The target is 4-oxalocrotonate tautomerase, a bacterial enzyme from Pseudomonadota. The site spans two helical stretches and a short loop, and the binder is a nanobody of 119 residues.

Target sequence: MPYLEIISPLLPAETKQRISRSVTEAVVAAFDVKAVTVTVFFQPLESSDYAHAGKLGYEDGRPVRVLIKVHAYRRDVDARRRAAAHITAGFNDACAPMVTDTAVYFFDRDLDEVAHDGMLASDHRVA

Starting binder: QVQLVESGGGLVQAGGTLKLSCAASGSTFSELALAWYRQAPGKQRELVASILSFGSTYYADSVKGRFTISKDNAENTLYLRMNSLKPEDTAVYYCKAFDWLSETGETYWGQGTQVTVSS

A model of the two together, with the target as the first chain:
Amino acid sequence: MPYLEIISPLLPAETKQRISRSVTEAVVAAFDVKAVTVTVFFQPLESSDYAHAGKLGYEDGRPVRVLIKVHAYRRDVDARRRAAAHITAGFNDACAPMVTDTAVYFFDRDLDEVAHDGMLASDHRVA
Amino acid sequence: QVQLVESGGGLVQAGGTLKLSCAASGSTFSELALAWYRQAPGKQRELVASILSFGSTYYADSVKGRFTISKDNAENTLYLRMNSLKPEDTAVYYCKAFDWLSETGETYWGQGTQVTVSS
């Protein structure tokens, strides 16, 4: 852990590669974790899956709303501020010239909310 | 391995300007996450500014608008331009490099350069 969910329109593979590197670096630098613990999921939307201001579909000439959910163990406000700034910059730079309105949501996970291979993180106790 | 050498510190009057340099030796400078830290006497080392490999920057609130972090990948050098210096900026300034791609997440520190701001 951490896990990032990126909810956006379908992006080219090379764009997703650039995003993967930049958002991983952002999380590693801000949250003091190892890159090997960071996983990114791309969840592409079609126009019929997106609505804004009560209107279904993407609109020409408007920024695309993007949501990035960051699931991690608790961090302080300064770490979140750094992560949000760097994640947003990395995502937007990779997506240029597409204009995005990028939101980053932080989800604090307790150890008993995460399981790996059927075992809760809270159950990983040294005998 | 990465070696870091800071320079450009010194004594300056309040309101003055300094530019710190951090020369790096070793490969992969362009892939490193880089930062300036400072430590005043009797205080803990604190982040001043950072710049990630793709160019994204972050500044501590206490220096925002006065300091500028930048890098030159061709010269393997990290910079900190400090404007409008205040006595509370007095500290030893350290360059940090973080190899975030390595399995161990290796961190490298320079020896530090003293900055003293007189009233």
């Amino acid at each position: 852990m951490p896990y990032l969910e990126i909810i956006s329109p379908l992006l080219p593979a090379e764009t997703k590669q650039r995003i993967s590197r930049s958002v991983t670096e952002a999380v590693v630098a801000a949250f003091d974790v190892k890159a090997v613990t960071v996983t990114v999921f791309f969840q592409p939307l079609e126009s019929s899956d997106y609505a804004h201001a009560g209107k279904l579909g993407y609109e020409d000439g408007r920024p695309v709303r993007v949501l990035i959910k960051v699931h991690a163990y608790r961090r302080d406000v300064d770490a979140r501020r750094r992560a949000a700034a760097h994640i947003t910059a990395g995502f937007n730079d990779a997506c240029a010239p597409m204009v995005t309105d990028t939101a980053v949501y932080f989800f604090d996970r307790d150890l008993d909310e995460v399981a790996h291979d059927g075992m809760l993180a809270s159950d990983h106790r040294v005998a | 391995q990465v070696q870091l050498v800071e320079s450009g510190g010194g004594l300056v009057q309040a309101g003055g300007t300094l530019k710190l340099s951090c020369a790096a030796s070793g490969s992969t400078f362009s892939e490193l996450a880089l930062a300036w830290y400072r430590q005043a006497p009797g205080k803990q080392r604190e982040l001043v500014a950072s710049i990630l490999s793709f160019g994204s920057t972050y500044y501590a609130d206490s220096v925002k608008g006065r300091f500028t972090i930048s890098k030159d990948n061709a010269e393997n050098t990290l910079y900190l331009r400090m404007n409008s210096l205040k006595p509370e900026d007095t500290a030893v300034y350290y360059c940090k490099a973080f190899d975030w791609l390595s399995e161990t997440g290796e961190t490298y520190w320079g020896q530090g350069t003293q900055v003293t701001v007189s009233s």

All structures and binding effects here are computed, and however plausible, none has been measured. Residues are numbered sequentially along each chain, with no antibody scheme. Each mutant is compared with its parent, the best design so far.

The edits p.Ser53Lys and p.Leu101Gln together give a predicted binder far poorer than the parent. In CDR2, Ser53 hydrogen-bonds to target Glu25 through both backbone and side chain, while Leu101 in CDR3 only grazes target Arg21. The mutant cannot be placed reliably on the target. Lysine may be too long for the serine's niche, but neither edit can be blamed alone.

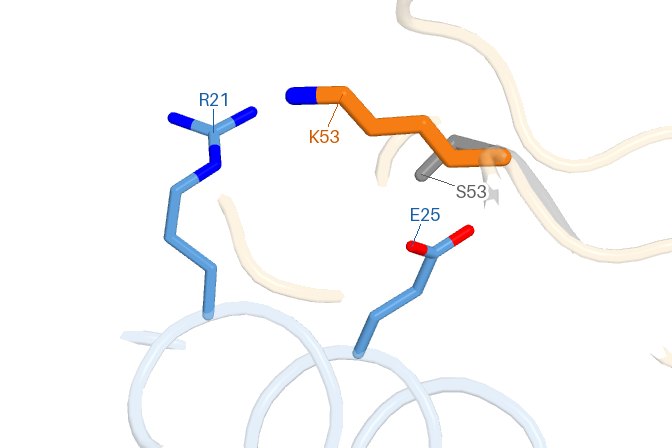
The p.Ser53Lys edit, overlaid on the parent's pose near target Arg21 and Glu25, with the old side chain gray, the new one orange and target residues blue. Here and below, any dashes link polar atoms that lie close in one sampled model; only those that persist from model to model count as bonds in the text.

The sequence containing p.Ser56Pro is predicted to bind far more loosely. Ser56 in CDR2 rests against target His86 and hydrogen-bonds to it, whereas the mutant has no dependable binding geometry. Proline removes the hydroxyl and constrains the backbone, and either could matter.

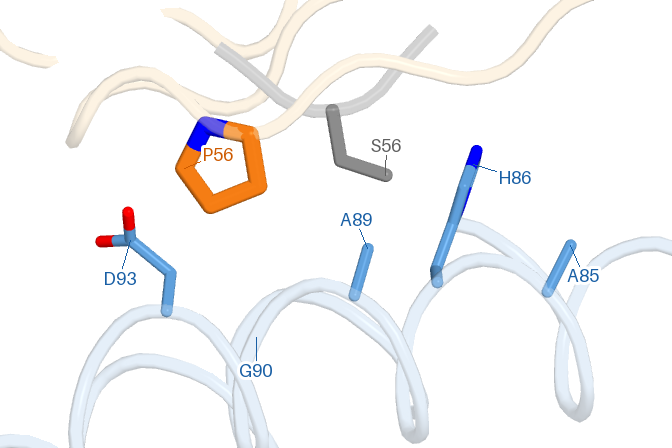
The p.Ser56Pro edit with target Ala85, His86, Ala89, Gly90 and Asp93.

Combining p.Ala33Ser and p.Gly105Arg is a predicted improvement. In CDR1, Ser33 turns alanine's marginal contact with target Glu25 into a hydrogen bond. In CDR3, where glycine has no lasting contact, Arg105 lies along the target loop from Asp32 to Lys34, making a salt bridge to Asp32 and a hydrogen bond to the Val33 backbone. Both edits give an acidic group a partner, so the credit cannot be divided. Both are carried forward.

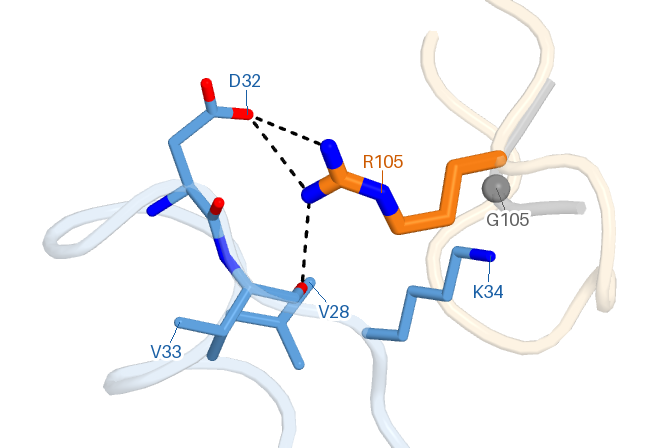
The p.Gly105Arg edit with target Val28, Asp32, Val33 and Lys34.

Under p.Tyr58Arg, predicted affinity drops steeply. Tyr58 in CDR2 lies against target Arg81 and Arg82. The new arginine keeps only the Arg82 contact and brings two positive charges close together. Neighbouring contacts also shift, but repulsion is a likely cause.

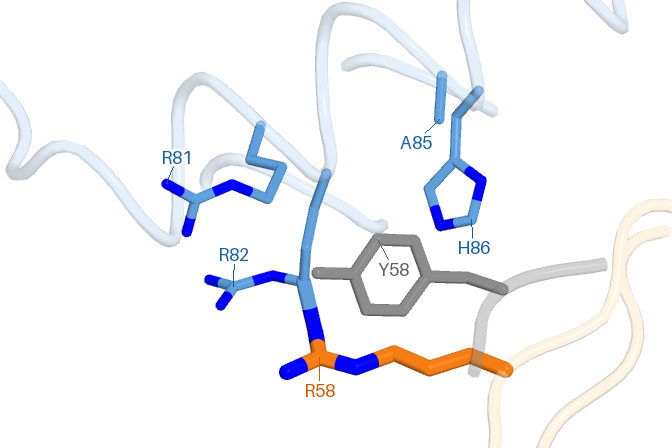
The p.Tyr58Arg edit with target Arg81, Arg82, Ala85 and His86.

With p.Leu101Tyr, the binder is expected to be poorer than the parent. Tyrosine settles against target Arg21, which leucine hardly reaches. That added contact does not explain the decline.

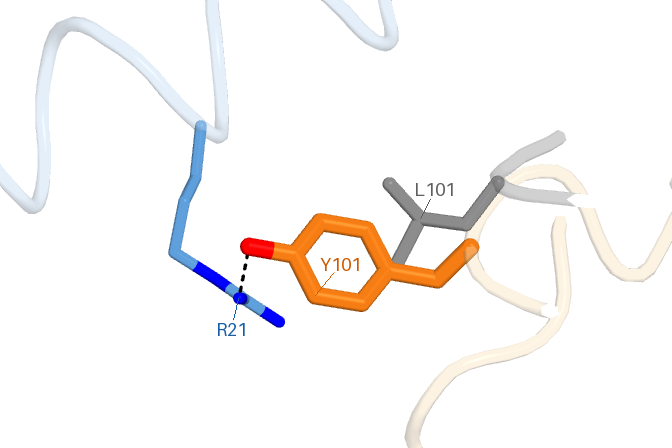
The p.Leu101Tyr edit beside target Arg21.

The sequence containing p.Phe98Arg is predicted to bind more tightly. Phe98 in CDR3 makes a nonpolar contact with target Val28. Arg98 instead forms a salt bridge with target Asp32 and a hydrogen bond to the backbone of target Val33. A long, positive hydrogen-bond donor appears to suit this loop, and the mutant becomes the parent.

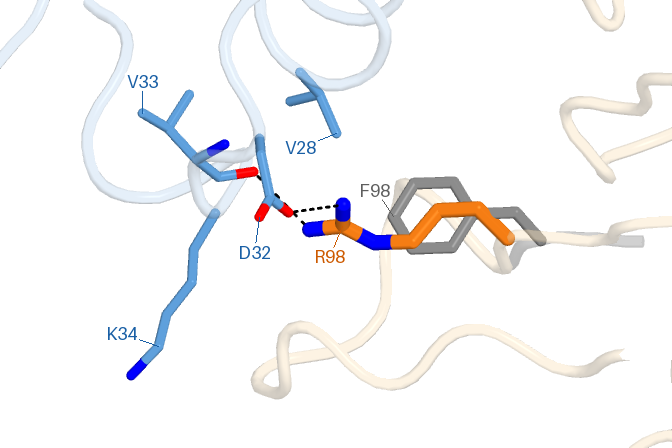
The p.Phe98Arg edit with target Val28, Asp32, Val33 and Lys34.

Pairing p.Ser56Gly with p.Tyr58His is a large predicted setback. Gly56 loses the hydrogen bond to target His86 and only brushes the helix. His58 touches target Arg82 and His86 but gives up tyrosine's contacts with Arg81 and Ala85. Binder Phe54 also leaves target Glu25. Either smaller residue could loosen the hold of CDR2.

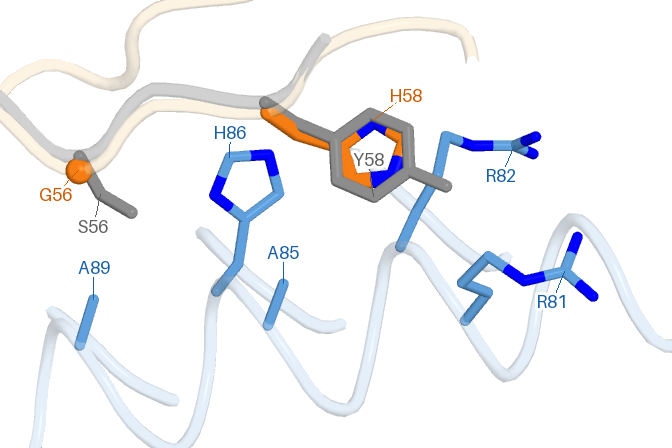
The p.Ser56Gly and p.Tyr58His edits with target Arg81, Arg82, Ala85, His86 and Ala89.

Under p.Glu103Asp, computed affinity holds steady. Glu103 in CDR3 scarcely meets target Lys34, while Asp103 makes a backbone hydrogen bond to it. The charge is unchanged, and this peripheral bond seems to add little. The parent stays.

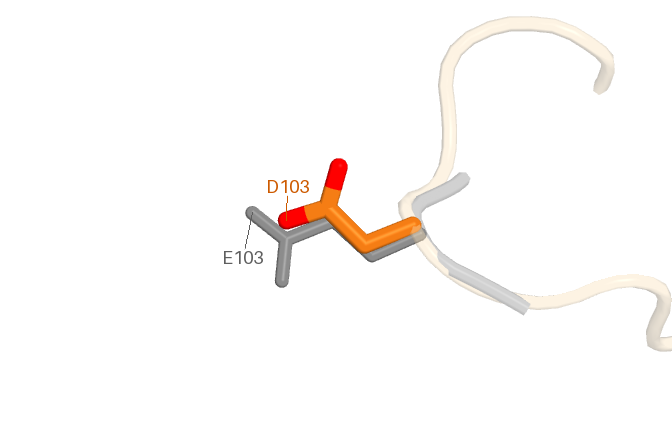
The p.Glu103Asp edit, with no target residue near enough to draw.

With p.Ser33Thr, the binder is predicted to be on par with the parent. Threonine keeps a hydroxyl and the hydrogen bond to target Glu25, although binder Phe54 no longer rests on that glutamate. The extra methyl seems tolerated, but serine is retained.

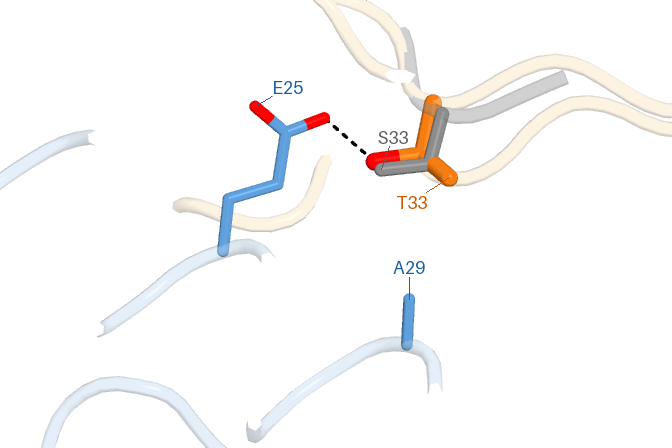
The p.Ser33Thr edit with target Glu25 and Ala29.

The sequence containing p.Leu32Gln and p.Arg98Pro is modelled as binding far more loosely. Binder position 32 only skims target Glu25 with either residue. Pro98 loses arginine's bonds to target Asp32 and Val33. Elsewhere, binder Glu31 and Trp100 let go of target Arg21, and binder Ser56 sits less closely on target His86. Proline may distort CDR3 as well as removing its loop contacts, though its effect is not isolated.

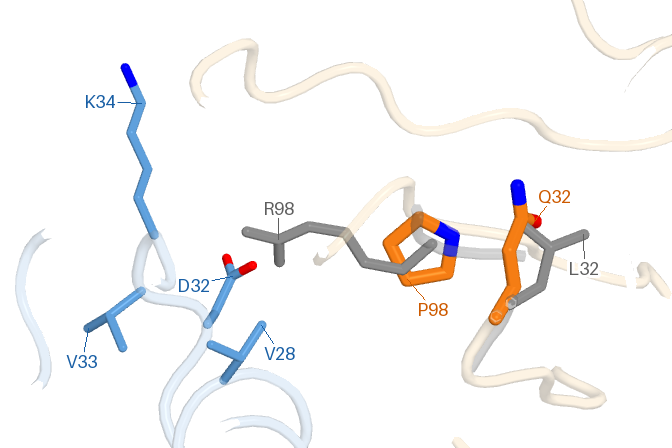
The p.Leu32Gln and p.Arg98Pro edits with target Val28, Asp32, Val33 and Lys34.

The p.Ser50Thr edit is likely a wash, by prediction. Ser50 in CDR2 hydrogen-bonds to target His86, while threonine makes only a glancing contact. That bond therefore seems to contribute little by itself. The edit is not kept.

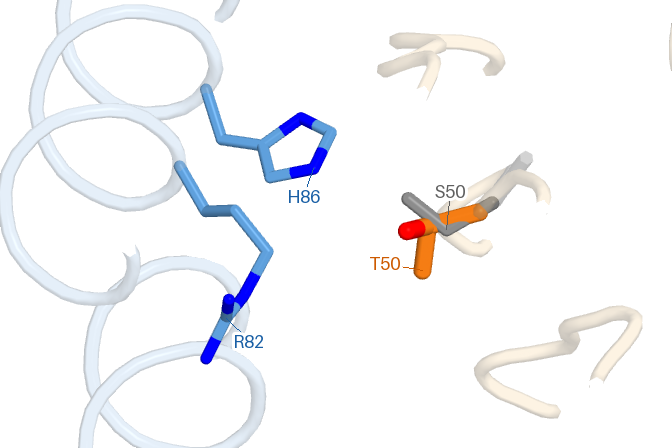
The p.Ser50Thr edit with target Arg82 and His86.

Under p.Ser56Gln, predicted affinity falls sharply. Glutamine lies against target His86 and Ala89 but lacks serine's hydrogen bond to His86. Together with the proline and glycine mutants, this suggests that the position needs a short side chain with a well-placed hydroxyl.

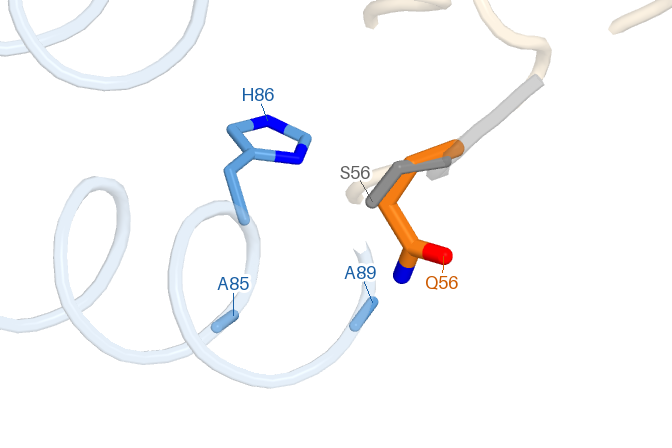
The p.Ser56Gln edit with target Ala85, His86 and Ala89.

With p.Ser50Asp, the design is expected to be a better binder than the parent. Aspartate keeps a hydrogen bond to target His86, fits against it and adds a salt bridge to target Arg82. Binder Tyr58 gains close contact with His86, while binder Ser56 retains just its hydrogen bond. Negative charge probably complements this basic patch, and the edit is carried forward.

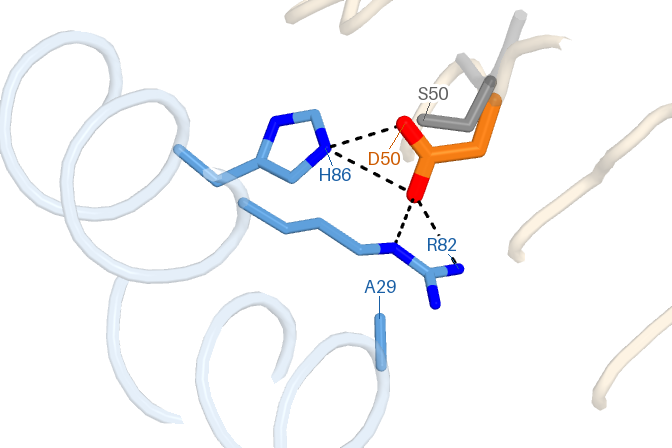
The p.Ser50Asp edit with target Ala29, Arg82 and His86.

The sequence containing p.Asp99Leu and p.Trp100Phe is predicted to bind about as tightly as the parent. Neither residue at CDR3 position 99 engages the target consistently. Trp100 covers target Arg21, Thr24, Glu25 and Val28, whereas the smaller Phe100 reaches only Glu25 and Val28. The salt bridge from binder Glu31 to target Arg21 also disappears. The contacts do not show why these losses cost so little, and the parent stays.

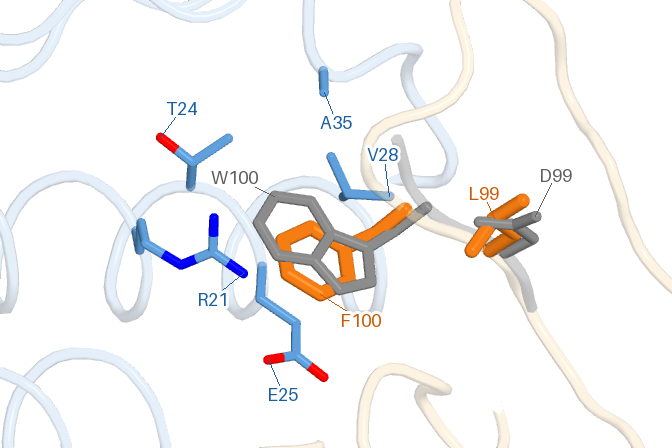
The p.Asp99Leu and p.Trp100Phe edits with target Arg21, Thr24, Glu25, Val28 and Ala35.

The p.Asp50His edit is a large predicted setback. Histidine loses the salt bridge to target Arg82 and the hydrogen bond to target His86, and binder Tyr58 comes away from His86. Since uncharged serine and threonine are tolerated here, the ring's bulk may add to the cost of losing the charge.

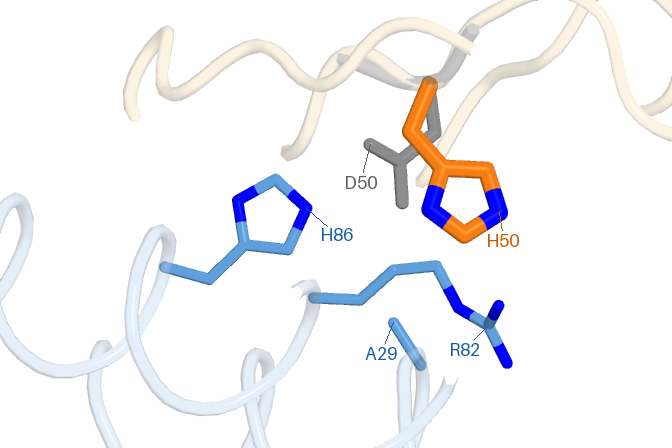
The p.Asp50His edit with target Ala29, Arg82 and His86.

The best design overall carries p.Ala33Ser, p.Ser50Asp, p.Phe98Arg and p.Gly105Arg. It is predicted to bind far better than the starting nanobody, and its interface is modelled with confidence.

Final binder: QVQLVESGGGLVQAGGTLKLSCAASGSTFSELSLAWYRQAPGKQRELVADILSFGSTYYADSVKGRFTISKDNAENTLYLRMNSLKPEDTAVYYCKARDWLSETRETYWGQGTQVTVSS

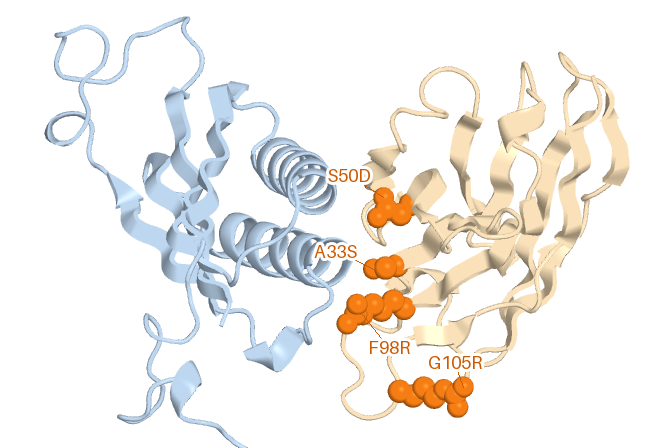
The whole final complex, with the target pale blue, the binder pale orange and side chains that differ from the start as orange spheres.

The predictions favor a binder that matches the target's local charges: aspartate at binder position 50 facing target Arg82 and His86, and arginine at 98 facing target Asp32 and the nearby backbone. Binder Arg105 is less certain, since it arrives alongside Ser33 and is not among the final design's interface contacts.

They also favor small hydroxyl side chains on the binder: Ser53 and either serine or threonine at 33 for target Glu25, and Ser56 for target His86. Around these, binder Leu52, Phe54, Tyr58 and Trp100 lay nonpolar and aromatic surfaces on the helices, joined by framework Leu47 against target Arg82. Positions 47, 52 and 54 are untested, and phenylalanine is tolerated at 100, at least alongside Leu99.

The predictions disfavor arginine at binder position 58, histidine at 50, tyrosine at 101 and every replacement tried for Ser56. Lysine at 53 and proline at 98 are also suspect, though each appears only in a double mutant. Extra contact alone is a poor guide at this site, where each predicted gain comes with a new pairing of opposite charges.